# A nanobody against Thermobacillus ADP-ribose pyrophosphatase

Target, ADP-ribose pyrophosphatase from Thermobacillus: MNPYPDYRIAVEAIIVHEGKVLLAKRADNGAWYVPAGKAKYEETPKEAVIREVREETNLEVDSIEELHVRAFKGRKASGDFYSVMFTYLVRPGNGDIRSFRLNDEHTEYAWAGRQELGDSRYDSLLPEVRRIVANVLSSRW

Starting nanobody, numbered sequentially along the chain: QVQLVESGGALVQPGGSLRLSCAASGFTLSNVILRWYRQAPGKEREWVAGMDLGYSSASYEDSVKGRFTISRDDARNTVYLQMNSLKPEDTAVYYCNVLDKKSYWGQGTQVTVSS

Here is the predicted structure of the unmutated complex.
Amino acid sequence: MNPYPDYRIAVEAIIVHEGKVLLAKRADNGAWYVPAGKAKYEETPKEAVIREVREETNLEVDSIEELHVRAFKGRKASGDFYSVMFTYLVRPGNGDIRSFRLNDEHTEYAWAGRQELGDSRYDSLLPEVRRIVANVLSSRW
Amino acid sequence: QVQLVESGGALVQPGGSLRLSCAASGFTLSNVILRWYRQAPGKEREWVAGMDLGYSSASYEDSVKGRFTISRDDARNTVYLQMNSLKPEDTAVYYCNVLDKKSYWGQGTQVTVSS
């Protein structure tokens, strides 16, 4: 095995507004996620997450902080792939979400607080994402 | 005190060029993301272009690609937006924005493209 595999660069946004985090349900598999995507050629992780937030939610980023970086192995029909995921804490412009519009990649959204996060409809959230979101929601109090 | 001042807005004819400046004071333009936004009358403010100054990585909205270019002058603590092949639809107030952990805005400079 090559000890230096190629990695995809992935990003995800924990978008916080008024003590709640944006969760969105993907159209393709019905699972709940935070906004996320892959970096393009010559794009830094920060640039990628700013673009993904704009594309998926129509929100402009007004505050950004790196929360977590993890490497993981994924699986698809063509074989295994490797990614480094950068997780960012993001606040929308001027604390205002009036411009929010979810793109066609998602069928449903929720602004979830700590109580809502425990609802079984969010069981499809990845455990690491759930843990990060929970930690963010705890620091608001 | 952080301050951003845009300049260079003017009236130009279609097909013309302008160079906008965004000069920073109270902090150094490094390891931040600099963004250009514009707002036409009666419209929402829209992102035009950005550069991650830590890596000199630039990106552009589709309608301005190939016409607009971000550049920087570290000695003057200033970033520029070179705007070529200007069209009437580029008419707007142009705003400079810097994103560090939080974002900061300039006051804007008017660009008018009209015959």

All structures and binding outcomes here were computed, and none was measured in an experiment.

## CDR2 and the end of CDR3

The first design put serine in place of Gly54 in the binder's CDR2, and it ranked higher than the starting sequence. Neither residue made steady contact with the target, so the contacts did not explain the gain. Serine allows fewer backbone conformations than glycine and may have steadied the loop. This design became the parent sequence.

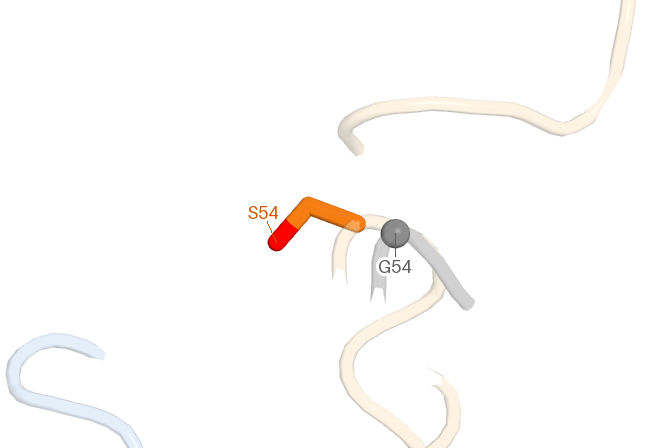
Serine (orange) in place of Gly54 (gray), with no target residue, blue in these close-ups, near enough to be drawn. The close-ups each come from a single predicted structure, whose polar contacts are dashed; the text goes by what most predictions agree on, which may be fewer bonds.

Isoleucine in place of Ala58 in CDR2, with glycine in place of Ser103 in CDR3, was predicted to bind far worse. No reliable pose emerged. Ala58 had only grazed the target's Glu47, whereas Ser103 had packed against Asp62, on a target strand, and hydrogen-bonded to it through both backbone and side chain. Glycine lacks the hydroxyl and loosens the backbone, although the bulkier isoleucine could also have been responsible.

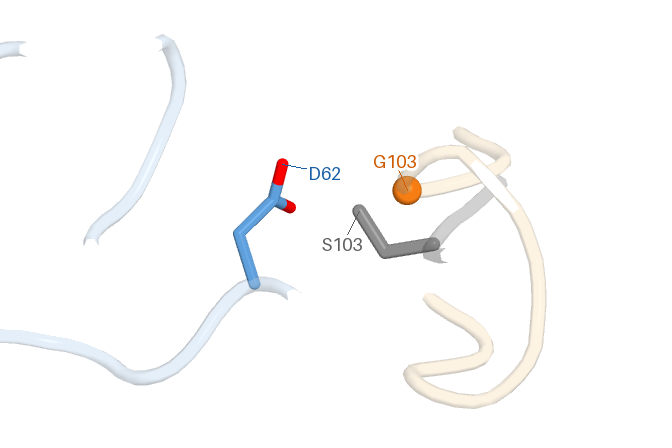
Glycine in place of Ser103 beside target Asp62, with the variant overlaid on the parent's pose.

The next design had asparagine in place of Gly50, leucine in place of both Asp52 and Tyr55, and asparagine in place of Ser103. It ranked far lower, and its placement on the target was uncertain. Binder Gly50 had made no steady contact, but Asp52 had hydrogen-bonded to and packed against the target's Thr44 and Glu47, and Tyr55 had rested on Thr44. Leucine side chains cannot form hydrogen bonds, and Ser103's fit against Asp62 was altered at the same time, so the blame could not be assigned. The parent kept only the Ser54 change.

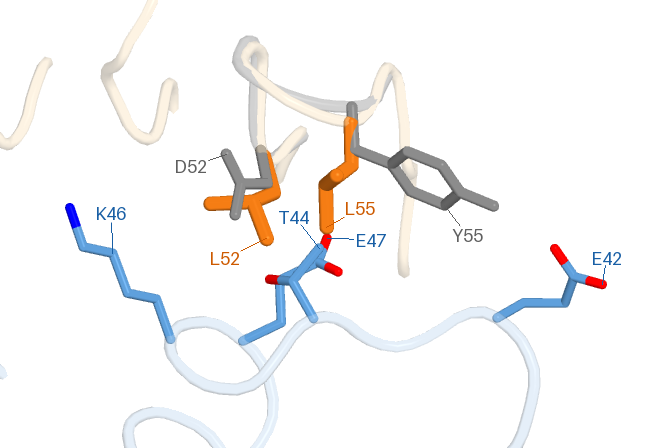
Leucines in place of Asp52 and Tyr55, overlaid on the parent's pose near target Glu42, Thr44, Lys46 and Glu47.

## Around Glu42 and Glu47

Valine in place of Ser57 and asparagine in place of Ser59, both in CDR2, were together predicted to improve binding. Ser57 had hydrogen-bonded to Glu47 on the target helix. Val57 only brushed Glu42 and Glu47, but Asn59 took over the bond, reaching the carboxylate from a position where the shorter serine had made no steady contact.

Elsewhere, Tyr55 gained packing and a hydrogen bond with the target's Glu42, and binder Ile33 shifted from Ile50 to Lys46. Leu99 lost its packing on target Val61, and Asp100 lost a backbone bond to Ile64. The better seating of Tyr55 may have outweighed these losses. Both changes were carried forward.

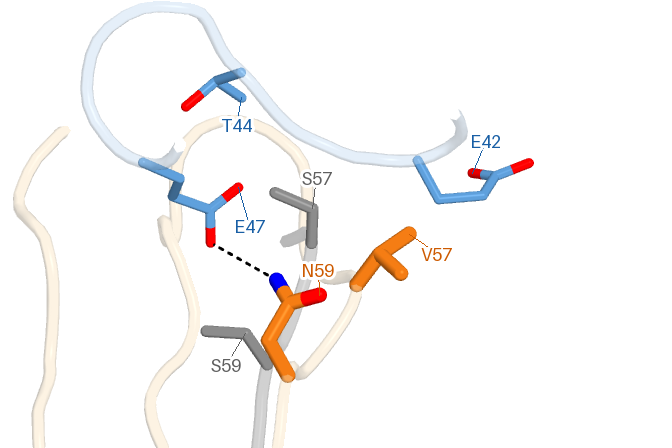
Valine in place of Ser57 and asparagine in place of Ser59, with target Glu42, Thr44 and Glu47.

Glycine in place of Ser54, aspartate in place of Ser56, and serine in place of both Val57 and Asn59 were predicted to destabilize the complex greatly. This was the starting sequence with Asp56 added. Ser57 hydrogen-bonded to Glu47 and the backbone of Glu42, while Ser59 only grazed Glu47. Tyr55 lost its hold on Glu42, and binder Lys101 lost its backbone bond to Ile64. Positions 54 and 56 made no steady contact before or after. Undoing the earlier gains probably accounted for part of the drop, and extra negative charge near an acidic patch may have added to it.

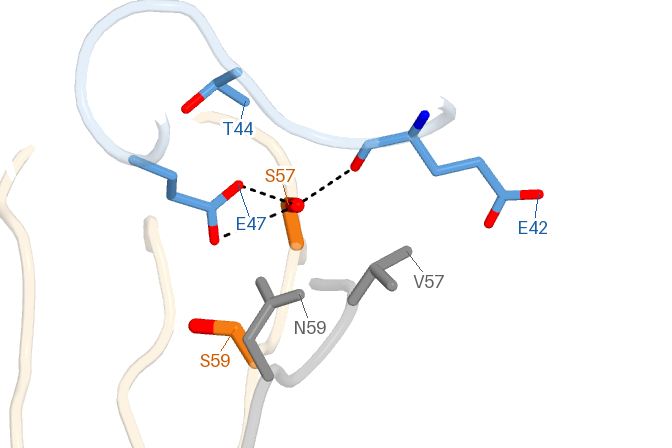
Serines in place of Val57 and Asn59, near target Glu42, Thr44 and Glu47.

A design with arginine in place of both Tyr55 and Val57, leucine in place of Lys101 and histidine in place of Lys102 ranked far below the parent sequence. Arg57 packed on the target's Glu42 and formed a salt bridge with it, but Arg55 kept none of the tyrosine's contacts with Glu42 and Thr44. In CDR3, Leu101 retained the backbone bonds to Ser63 and Ile64 and traded a salt bridge with Glu65 for packing. His102, like the lysine, only skimmed Asp62 and Ser63, and Ile33 regained contact with Ile50. The new salt bridge apparently could not repay what was lost.

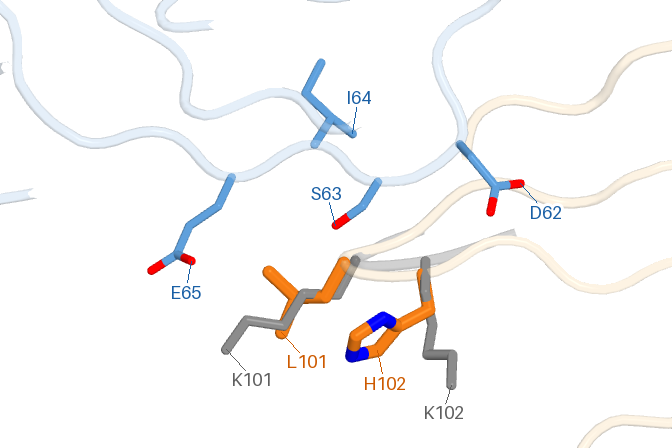
Leucine in place of Lys101 and histidine in place of Lys102, along target Asp62, Ser63, Ile64 and Glu65.

Phenylalanine in place of each of Tyr55, Val57 and Leu99, plus serine in place of Asn59, was predicted to impair binding severely. The complex could not be modelled with confidence. Phe55 lacked the hydroxyl suited to bonding with Glu42, and serine at 59 had not bonded to Glu47 in earlier designs. Leu99, in CDR3, had packed against the target's Ile50 and Ile64, a hydrophobic patch between helix and strand where a rigid ring might fit poorly. Any of these, or the added bulk at 57, could have contributed.

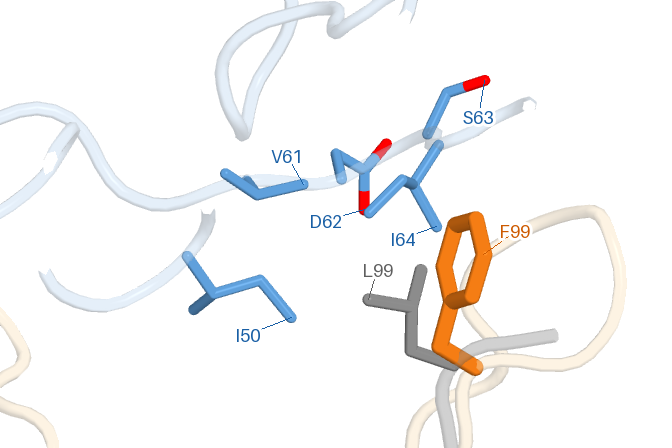
Phenylalanine in place of Leu99, overlaid on the parent's pose near target Ile50, Val61 and Ile64.

## CDR1 and CDR3 at the helix and strand

With threonine in place of Ile33 in CDR1 as its only change, the next design was predicted to bind far worse. It had no dependable pose. Ile33 had packed against Lys46 on the target helix, a residue whose long hydrocarbon stem can serve as a nonpolar surface. Threonine is branched like isoleucine but smaller and polar, which suggested that this spot needed hydrophobic bulk.

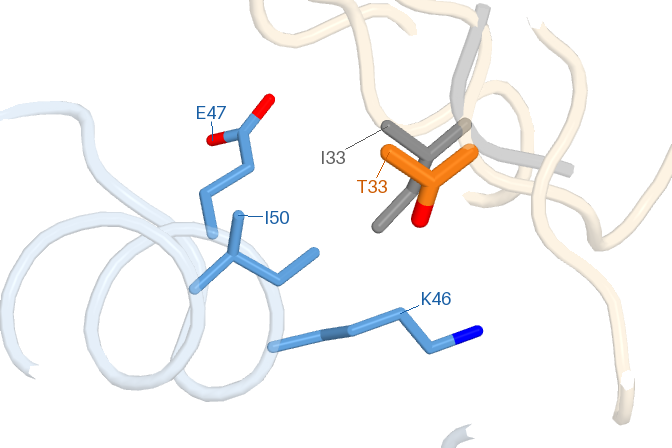
Threonine in place of Ile33, facing target Lys46, Glu47 and Ile50.

Aspartate in place of Ser30 in CDR1, glycine in place of Ser56, glutamate in place of Asp100 and arginine in place of Lys101 were jointly predicted to stabilize the complex. Positions 30 and 56 had no steady target contact in either form. Asp100 had grazed Ile64, and the longer Glu100 also brushed Lys46, perhaps gaining a weak attraction to its positive charge. Arg101 kept the backbone bond to Ile64 but lacked the lysine's backbone bond to Ser63 and salt bridge with Glu65. The contacts offered no clear reason for the gain, and no one change could be credited. All four entered the parent sequence.

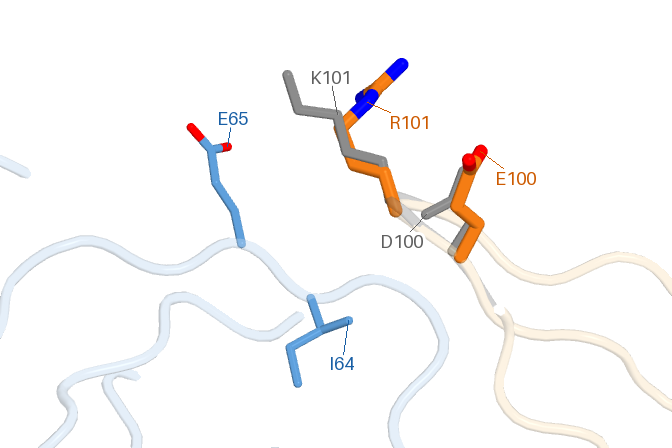
Arginine in place of Lys101 and glutamate in place of Asp100, beside target Ile64 and Glu65.

Glutamate in place of both Asp52 and Arg101 gave a design that ranked lower. Glu52 reproduced the aspartate's contacts with Thr44 and Glu47, including its closeness to Glu47's like charge, and Glu101 kept the backbone bond to Ile64. The contact that disappeared was Asn59's hydrogen bond to Glu47. The longer acid at 52 may have disturbed that bond, or negative charge at 101 may have been unwelcome by the strand bearing Asp62 and Glu65. Neither change was kept.

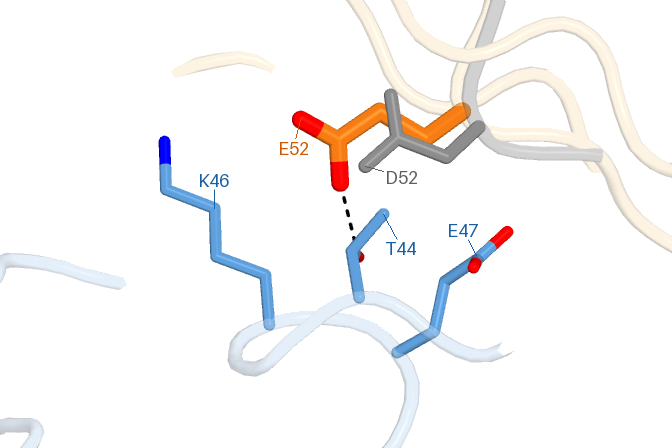
Glutamate in place of Asp52, next to target Thr44, Lys46 and Glu47.

## The contacts of Tyr55 and Leu99

Another design combined tryptophan in place of Tyr55, histidine in place of Leu99, glutamine in place of Glu100 and valine in place of Ser103. It ranked much lower and found no convincing pose. Glu100 had only lightly touched the target, but the other changes all fell on established contacts. Tryptophan enlarged the ring that had lain on Glu42 and Thr44, histidine brought polarity to the position facing Ile50 and Ile64, and valine removed the hydroxyl beside Asp62. Their effects could not be separated.

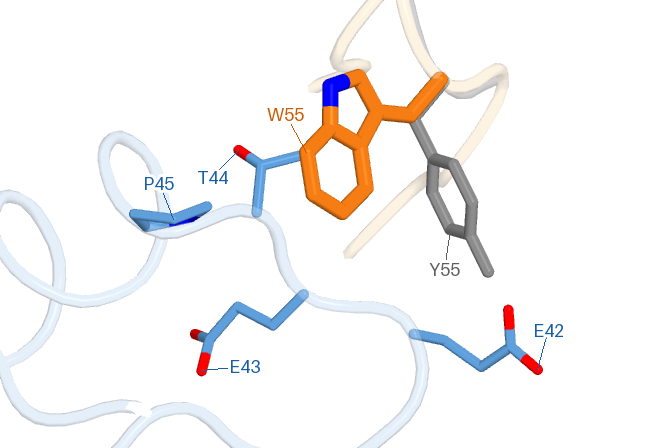
Tryptophan in place of Tyr55, overlaid on the parent's pose along target Glu42, Glu43, Thr44 and Pro45.

Aspartate in place of Tyr55, on its own, was predicted to impair binding greatly. The binder could no longer be placed with confidence. The tyrosine had packed on Glu42 and Thr44 in the target loop and hydrogen-bonded to Glu42. Aspartate probably offered too little surface to cover these residues, while bringing negative charge toward a glutamate.

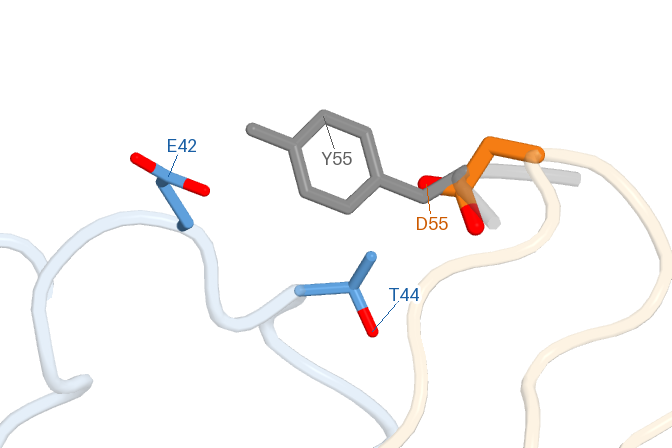
Aspartate in place of Tyr55, by target Glu42 and Thr44.

Phenylalanine in place of Leu99 with tryptophan in place of Arg101 was predicted to bind much worse. Again the pose was unreliable. Arg101 had bonded to Ile64 through its backbone, which tryptophan could in principle also do, while Leu99 had met Ile50 and Ile64 with its side chain. The large rings may have crowded the target strand. Phe99 had now appeared in two much lower-ranked designs, though never alone.

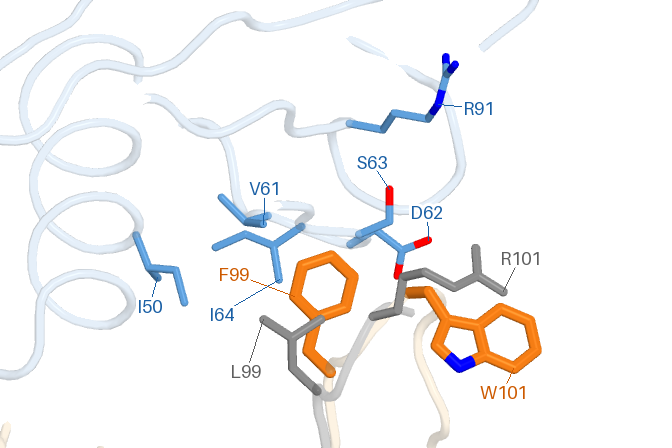
Phenylalanine in place of Leu99 and tryptophan in place of Arg101, overlaid on the parent's pose near target Ile50, Asp62, Ile64 and Arg91.

Serine in place of Arg35, glycine in place of Asn59, asparagine in place of Leu99 and isoleucine in place of Arg101 were predicted to destabilize the complex severely. No trustworthy pose was obtained. Arg35, in CDR1, had hydrogen-bonded to the backbone of target Val61 despite lying near the like-charged Arg54. Serine was probably too short to do so, glycine had no side chain to offer Glu47, and asparagine was a polar partner for Ile50 and Ile64. Isoleucine might also have affected the backbone bond at 101, leaving the cause unresolved.

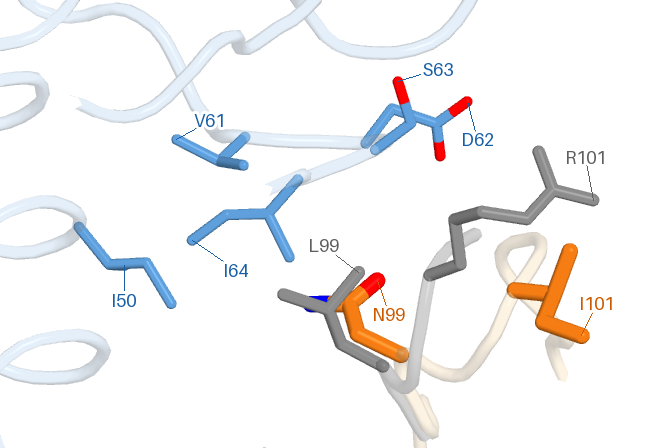
Asparagine in place of Leu99 and isoleucine in place of Arg101, overlaid on the parent's pose near target Ile50, Val61 and Ile64.

Glycine in place of Tyr55, with nothing else changed, ranked far lower. Its pose was also uncertain. Glycine removed the ring and hydroxyl that had engaged Glu42 and Thr44, and may have loosened CDR2. Because it added no charge, repulsion was not needed to explain a large drop at this position, and loss of the tyrosine itself was the simplest reading of both this design and the aspartate one.

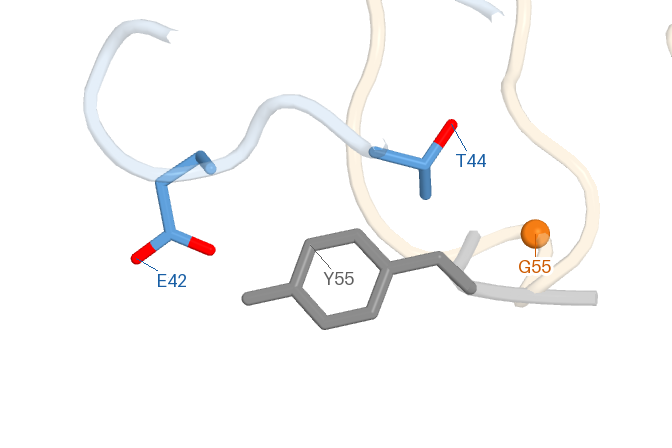
Glycine in place of Tyr55, overlaid on the parent's pose by target Glu42 and Thr44.

## What the target asks of a binder

The best design carried Asp30, Ser54, Gly56, Val57, Asn59, Glu100 and Arg101. It ranked far higher than the starting nanobody, and its interface was predicted with confidence.

Final sequence: QVQLVESGGALVQPGGSLRLSCAASGFTLDNVILRWYRQAPGKEREWVAGMDLSYGVANYEDSVKGRFTISRDDARNTVYLQMNSLKPEDTAVYYCNVLERKSYWGQGTQVTVSS

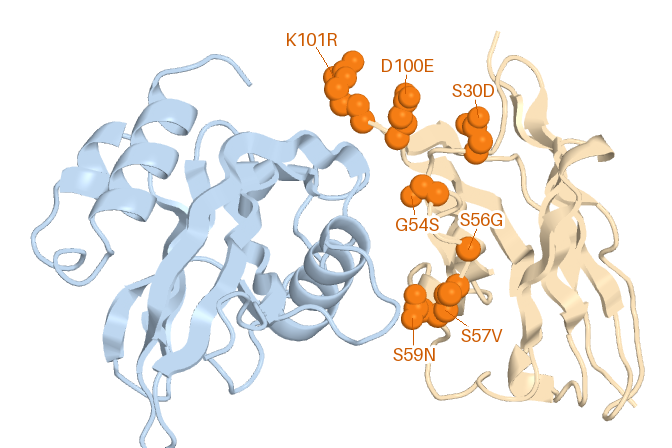
The whole final complex, with the target pale blue, the binder pale orange and the side chains that differ from the start as orange spheres.

The predictions most clearly favored two binder residues, each tested by single changes: tyrosine at 55, packing on the target's Glu42 and Thr44 and bonding to Glu42, and hydrophobic isoleucine at 33, against Lys46. From combined changes, they also favored aspartate at 52 by Thr44 and Glu47, valine at 57 on Glu42 paired with asparagine at 59 bonding to Glu47, aliphatic leucine at 99 on Ile50 and Ile64, and a small hydroxyl side chain at 103 beside Asp62.

Position 101 bonded to Ile64 through its backbone with several different side chains, and the higher-ranking designs had lysine or arginine there. Binder Arg35 reached the backbone of Val61. In the framework, Tyr37 bonded to target Glu60 and Trp47 packed on target Arg54, though neither was varied.

The predictions argued against replacing Tyr55 or making position 33 smaller and polar. Less directly, they argued against rings or polar groups at 99, other side chains at 103, and added negative charge at 56 or 101. They favored keeping the main contacts intact and adjusting the residues around them.